# Side-chain changes in a minibinder against the enterocin A immunity protein

Target, the enterocin A immunity protein of Enterococcus: MGNAAEEKVLLLLQGIEENLAKEATATKVYSILKSAIIELSAPKIHGLQFKALLHDLLQKINIEIGLNGLKLDDDSQNKWNELEALYFEGLGSWAKSTTLARVLGSQQ

Starting binder, 71 residues: SIEEFKKLSKEKQLEILLVIAFYLFIRFQTLIKEYKKSKKGSKKILKEIRELVEVMEKLKDKIIKIIREMN

Structure prediction before any mutation:
Amino acid sequence: MGNAAEEKVLLLLQGIEENLAKEATATKVYSILKSAIIELSAPKIHGLQFKALLHDLLQKINIEIGLNGLKLDDDSQNKWNELEALYFEGLGSWAKSTTLARVLGSQQ
Amino acid sequence: SIEEFKKLSKEKQLEILLVIAFYLFIRFQTLIKEYKKSKKGSKKILKEIRELVEVMEKLKDKIIKIIREMN
């Protein structure tokens, strides 16, 4: 994931954080997001480490949406969808490797 | 194999684990859709989801360990 994409991810997360701060103080989701922004903003966090921490955030929030009934407002949901697209683009070429897919498929 | 995996660089190990995590995430989304379609509150699907989340969390712990080793 390039520096420009990482900057865009952080801007999207900050926008969602601002929306959540207006609607609910001290929610679990707000706390998760705030902590993730701090970690992702650290000067040494780039590339694969950035992707790994972003994946952790995506997992946490999507569990809240899927199992615990979290509903983002329309603006936040749009930002979240764009964020996911950026994350999946960063995994694109290597994740599409037919050799790796065959290894994973044979184990299932 | 585990032995072939261990010979890879930490960067390559992390890339492989992130691909696996992506696959588990897609499966999680599929199971959530199936659970929501089950009006009877399928406890079998929910158990599968909870077991999947446990695997996803164990994979996350391994990813974090590799990140620490790279630093």

The binder's second and third helices lie against a largely helical target surface, which includes hydrophobic L48, I63, L67 and F88 and polar H55, D56, Q59 and N62. All structures and outcomes are computed rather than measured, so real binding may differ. Each mutant is compared with the current lead, initially the starting binder.

## 1. Positions 21 and 57

The first mutant changes A to Y at position 21, which rests on target H55, and E to M at position 57, which grazes target Q59. With both changes, binding would probably be severely compromised. The complex cannot be modelled with confidence. Tyrosine may crowd H55, but the two effects cannot be separated.

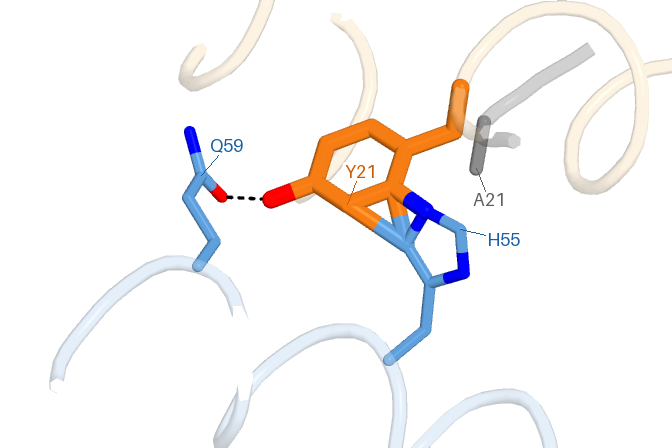
A to Y at position 21 near target H55 and Q59, with the old side chain gray, the new one orange and target residues blue. Here and below, any dashes link polar atoms that lie close in one sampled model; some don't hold up in repeat predictions, and the text doesn't count them.

## 2. Position 32

The change is I to L at position 32, which lies against target G66 and L67. The predicted consequence for complex formation is negligible. Leucine keeps only G66, while binder F25 reaches target L58, perhaps compensating.

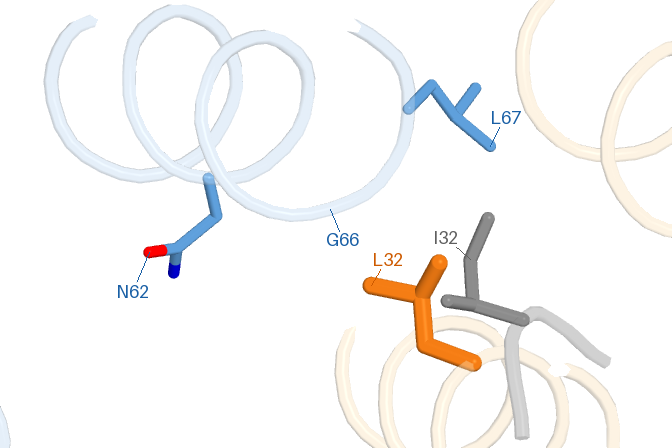
I to L at position 32, with target N62, G66 and L67.

## 3. Position 22

This mutant changes F to Y at position 22, where the ring meets target F88 and L91. Its predicted affinity holds steady. Tyrosine keeps both partners and adds target G92 and A95, apparently without improving the fit.

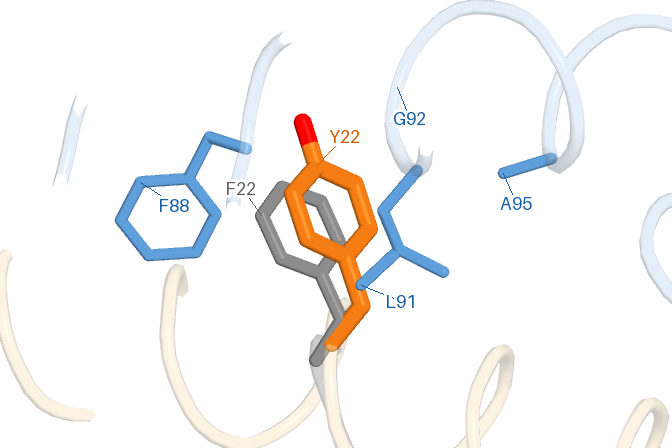
F to Y at position 22, with target F88, L91, G92 and A95.

## 4. Position 36

Next comes K to E at position 36, which brushes target I65 and G66. Introducing it is expected to leave binding intact. Glutamate finds no lasting partner, although binder F25 gains target L58 and binder K60 forms a salt bridge with target D56. This peripheral position seems to tolerate either charge.

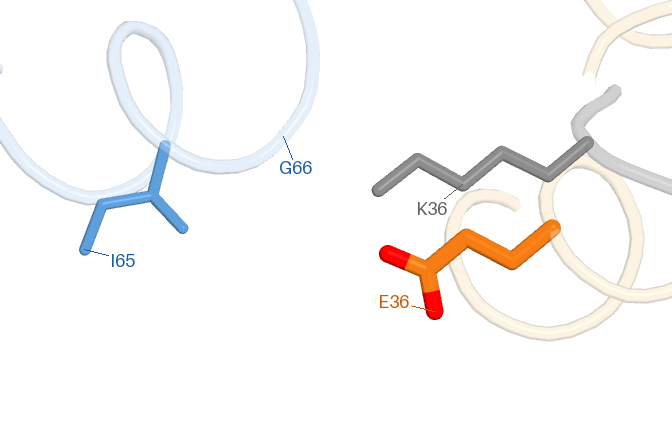
K to E at position 36, with target I65 and G66.

## 5. Positions 23 and 71

Y to H at position 23, which has no stable target contact, accompanies N to Q at position 71, which grazes target Q49. The pair spares predicted affinity. Histidine remains unengaged, glutamine skims target I45 and Q49, and binder I26 gains target F88. Both positions seem marginal here.

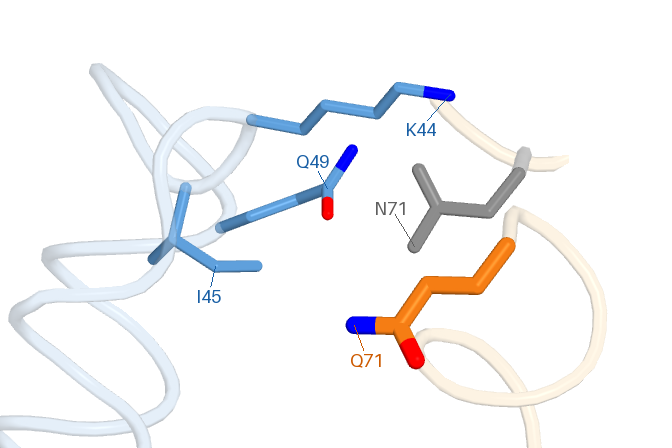
N to Q at position 71, with target K44, I45 and Q49.

## 6. Position 22

The change is F to S at position 22, removing the ring that meets target F88 and L91. With it, binding would probably improve. Serine keeps L91 and hydrogen-bonds to target Y87. Binder F25 gains target L58, binder I26 takes over F88, and binder Q29 hydrogen-bonds to target E84. A small polar residue may let the helix settle in a way neither aromatic ring allows. This mutant becomes the current lead.

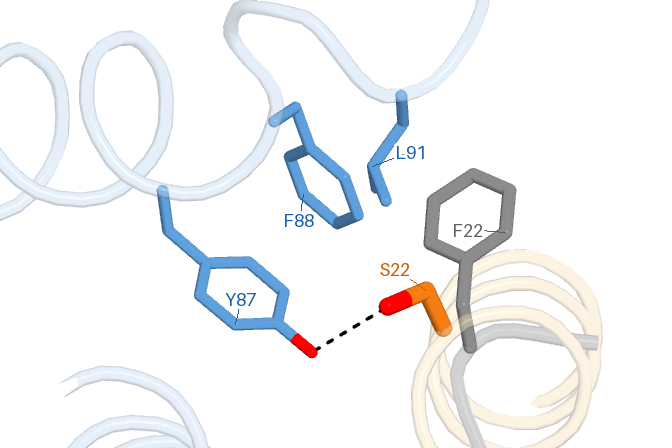
F to S at position 22, with target Y87, F88 and L91.

## 7. Position 21

This mutant changes A to V at position 21, against target H55. The modelled result is essentially no difference in binding. Valine keeps that contact and binder F25 gains target Q59, suggesting room for a modest enlargement.

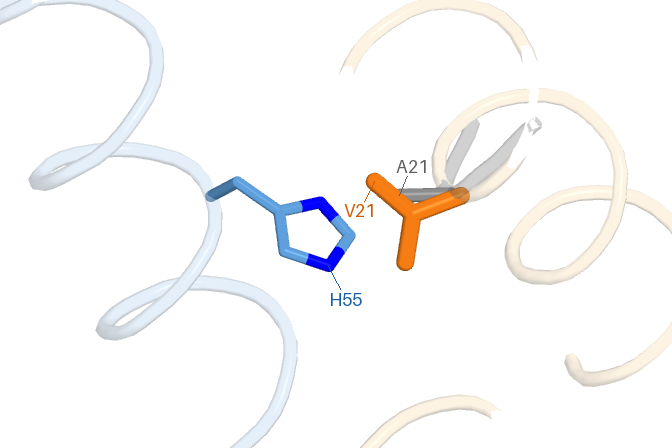
A to V at position 21, with target H55.

## 8. Positions 8 and 57

L to M at position 8, which skims target T99 and V103, comes with E to G at position 57, which in the current lead hydrogen-bonds to target Q59. For this variant, predicted affinity declines. Methionine grazes only T99, and glycine loses the hydrogen bond. Glycine may also loosen the helix, though neither change is isolated.

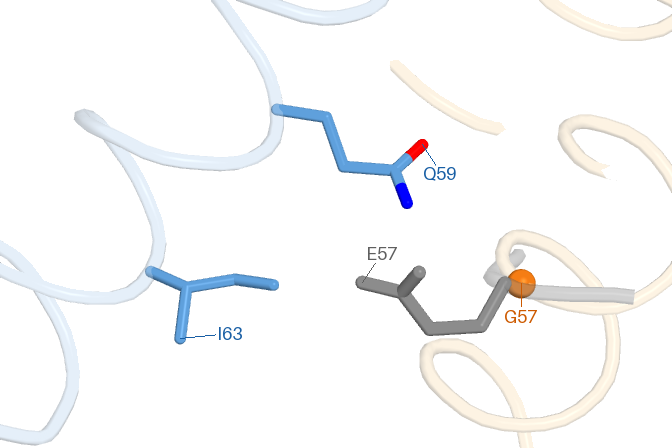
E to G at position 57, with target Q59 and I63.

## 9. Position 26

The change is I to K at position 26, which rests on target F88. Introducing it should leave predicted binding as it is. Lysine keeps the contact, probably through its hydrocarbon stem, and binder S22 also reaches F88.

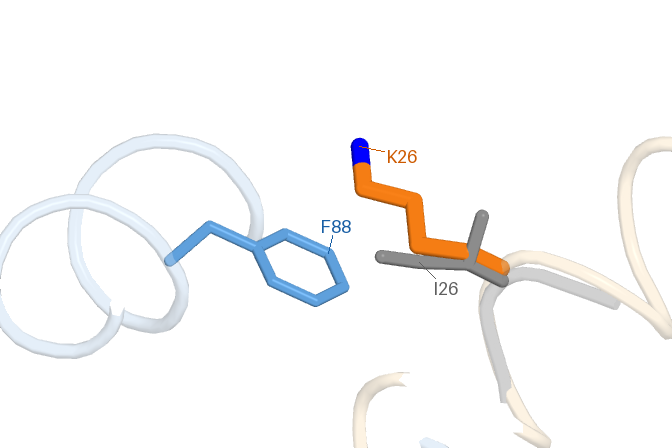
I to K at position 26, with target F88.

## 10. Position 64

Next is I to M at position 64, in slight contact with target L53. The change is predicted to spare affinity. Methionine is just as loosely engaged, and a new contact between binder V19 and target L91 brings no evident benefit.

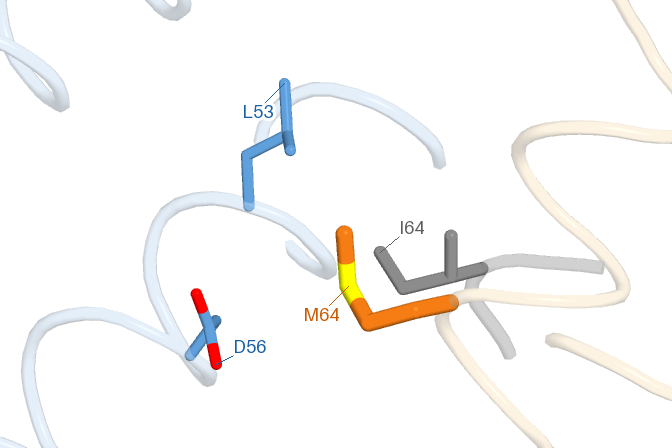
I to M at position 64, with target L53 and D56.

## 11. Positions 29 and 45

Q to L at position 29, which hydrogen-bonds to target E84, is paired with I to L at position 45, which has no lasting target contact. With both, binding would probably strengthen. Binder L29 trades the hydrogen bond for packing against target N62 and F88, while binder L45 stays unengaged. Covering the F88 ring is a plausible explanation, although position 45 could contribute through the binder's fold. Both changes enter the current lead.

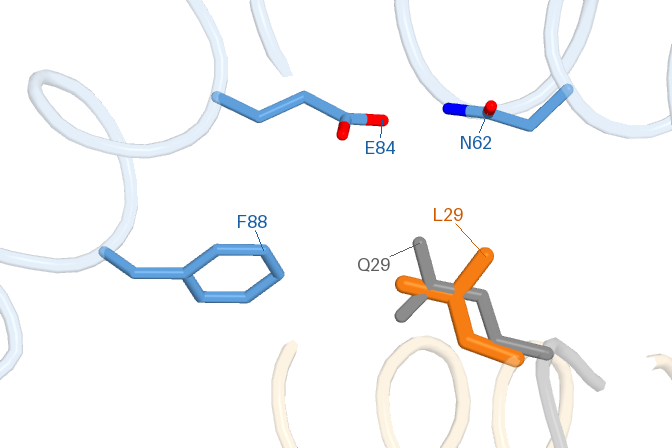
Q to L at position 29, with target N62, E84 and F88.

## 12. Positions 29 and 60

This mutant changes L to W at position 29, against target N62 and F88, and K to Y at position 60, salt-bridged to target D56. The computed consequence is a loss of binding. Tryptophan leaves F88 and lies on target N62, I65 and G66. Tyrosine gives up the salt bridge, contacts target A52, H55 and D56, and hydrogen-bonds to the A52 backbone. Binder S22 loses target L91 and binder I26 loses F88, so either large ring, or both, may displace the second helix.

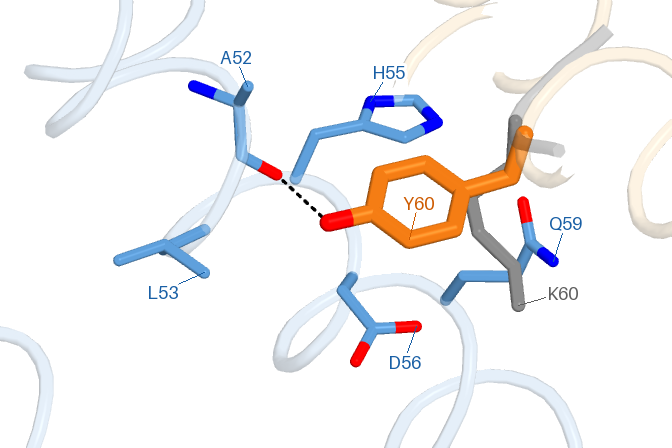
K to Y at position 60, with target A52, L53, H55, D56 and Q59.

## 13. Position 57

The change is E to H at position 57, which now only grazes target Q59 and I63. Predicted affinity for this variant stays level. Histidine preserves both light contacts, and binder Y23 gains target A95. A negative charge appears dispensable here.

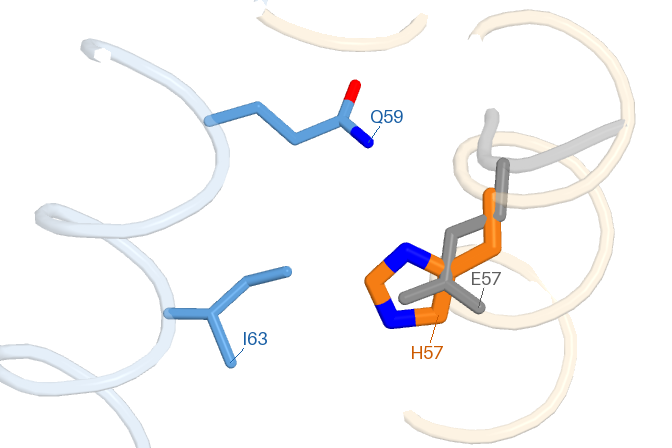
E to H at position 57, with target Q59 and I63.

## 14. Position 57

Next is E to R at position 57, again replacing the glutamate that skims target Q59 and I63. Introducing it is expected to lower binding. Arginine brushes only Q59. Its length or positive charge may be unsuitable, but such faint contacts explain little.

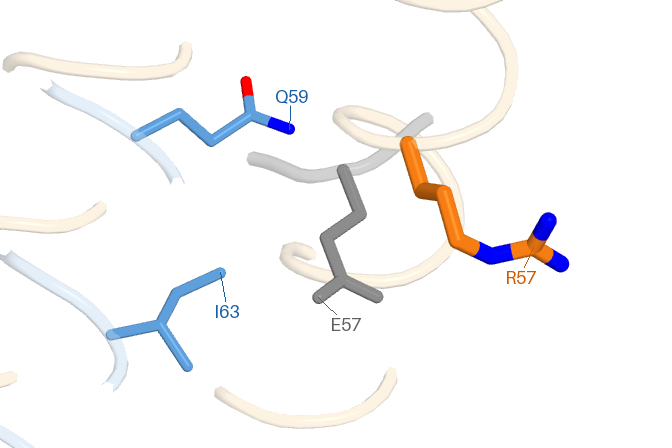
E to R at position 57, with target Q59 and I63.

## 15. Position 21

This mutant changes A to Q at position 21, facing target H55. The change sharply compromises predicted affinity. Glutamine packs against H55 and hydrogen-bonds to it, but binder L18 loses its own contact with that histidine. Since valine is tolerated and the tyrosine-bearing mutant fares badly, the likely problem is limited space.

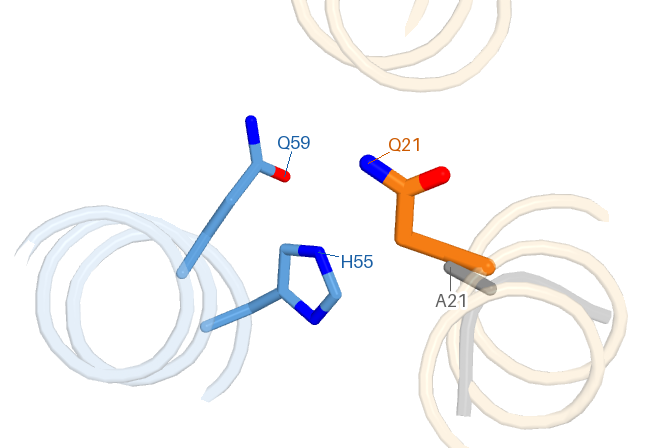
A to Q at position 21, with target H55 and Q59.

## 16. Position 60

The change is K to N at position 60, which lies against target D56 and forms a salt bridge with it. With this change, binding would probably improve. Asparagine hydrogen-bonds to both H55 and D56 of the target. Binder L14 gains target Q49, binder I64 gains D56, and the backbone of binder M56 hydrogen-bonds to target Q59. The short amide may let the third helix sit closer than lysine or tyrosine does. This mutant becomes the current lead.

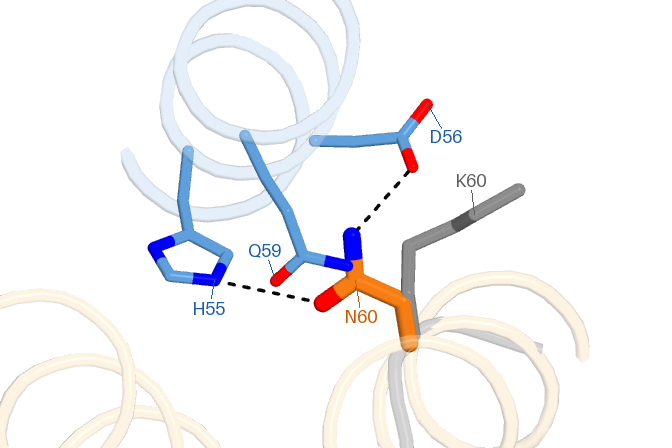
K to N at position 60, with target H55, D56 and Q59 and the old binder laid onto the new pose.

## 17. Positions 34 and 49

E to T at position 34, which lacks a stable target contact, accompanies I to Y at position 49, which rests on target L67. The predicted consequence is a large loss of binding. Threonine stays unengaged. Tyrosine keeps L67 and hydrogen-bonds to its backbone, but binder I32 loses that leucine. The ring may crowd its neighbour, though threonine could also weaken the helix.

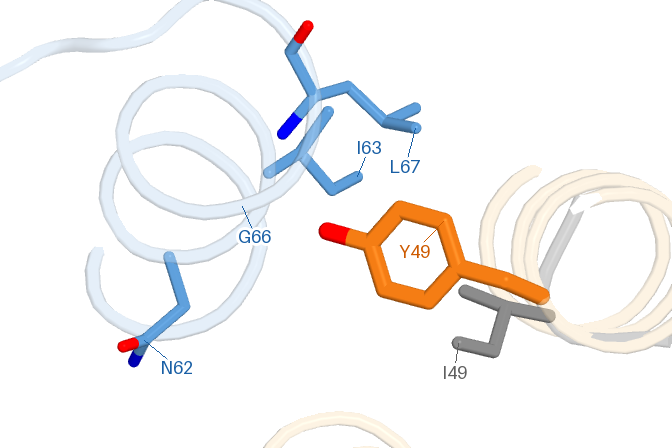
I to Y at position 49, with target N62, I63, G66 and L67 and the old binder laid onto the new pose.

## 18. Positions 26 and 63

I to K at position 26, against target F88, is combined with I to M at position 63, which grazes target A52. Predicted affinity for this variant holds steady. Lysine again keeps F88, and methionine skims target H55 instead. Binder E15 gains target L48 and binder N60 hydrogen-bonds to target Q59, with no apparent advantage.

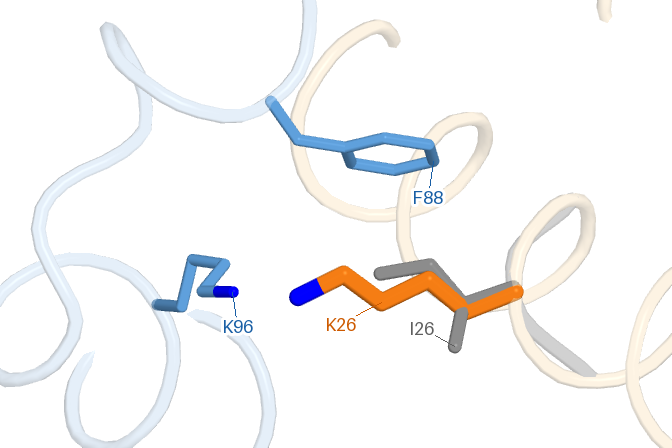
I to K at position 26, with target F88 and K96 and the old binder laid onto the new pose.

## What the target asks of a binder

The best design is mutant 16, carrying F to S at position 22, Q to L at position 29, I to L at position 45 and K to N at position 60. Its interface is modelled with confidence, and it is predicted to bind far better than the starting binder.

Final binder: SIEEFKKLSKEKQLEILLVIASYLFIRFLTLIKEYKKSKKGSKKLLKEIRELVEVMEKLNDKIIKIIREMN

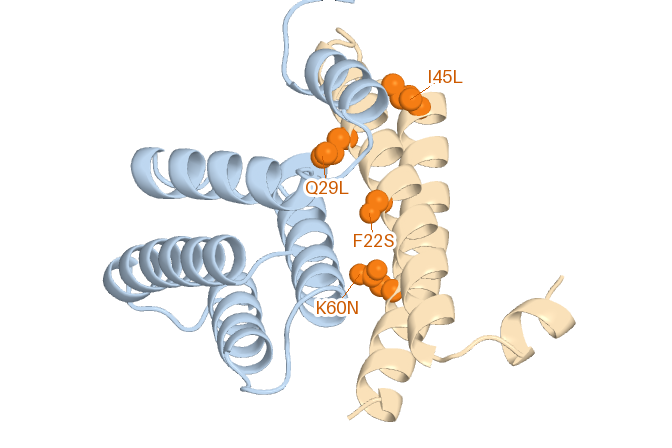
The whole final complex, with the target pale blue, the binder pale orange and side chains that differ from the start as orange spheres.

The predictions favor a hydrophobic face centred on binder F25, which spans target H55, L58, Q59, N62 and F88. Binder L14 and L18 cover the stretch from target L48 to H55, while binder F28, I32, I49 and V53 cover target I63 and L67. Target F88 suits aliphatic carbon from binder positions 26 and 29, with even lysine serving at 26.

Short polar side chains are favored at two binder positions: serine at 22 for target Y87, and asparagine at 60 for target H55 and D56. Position 21 needs something small, such as alanine or valine.

The predictions argue against glutamine at binder position 21 and arginine at 57. Large rings at 21, 29, 49 and 60 and glycine at 57 are also suspect, although they appear only in paired changes. Against this target, a new hydrogen bond seems a poor trade when a bulkier side chain costs its neighbours their packing.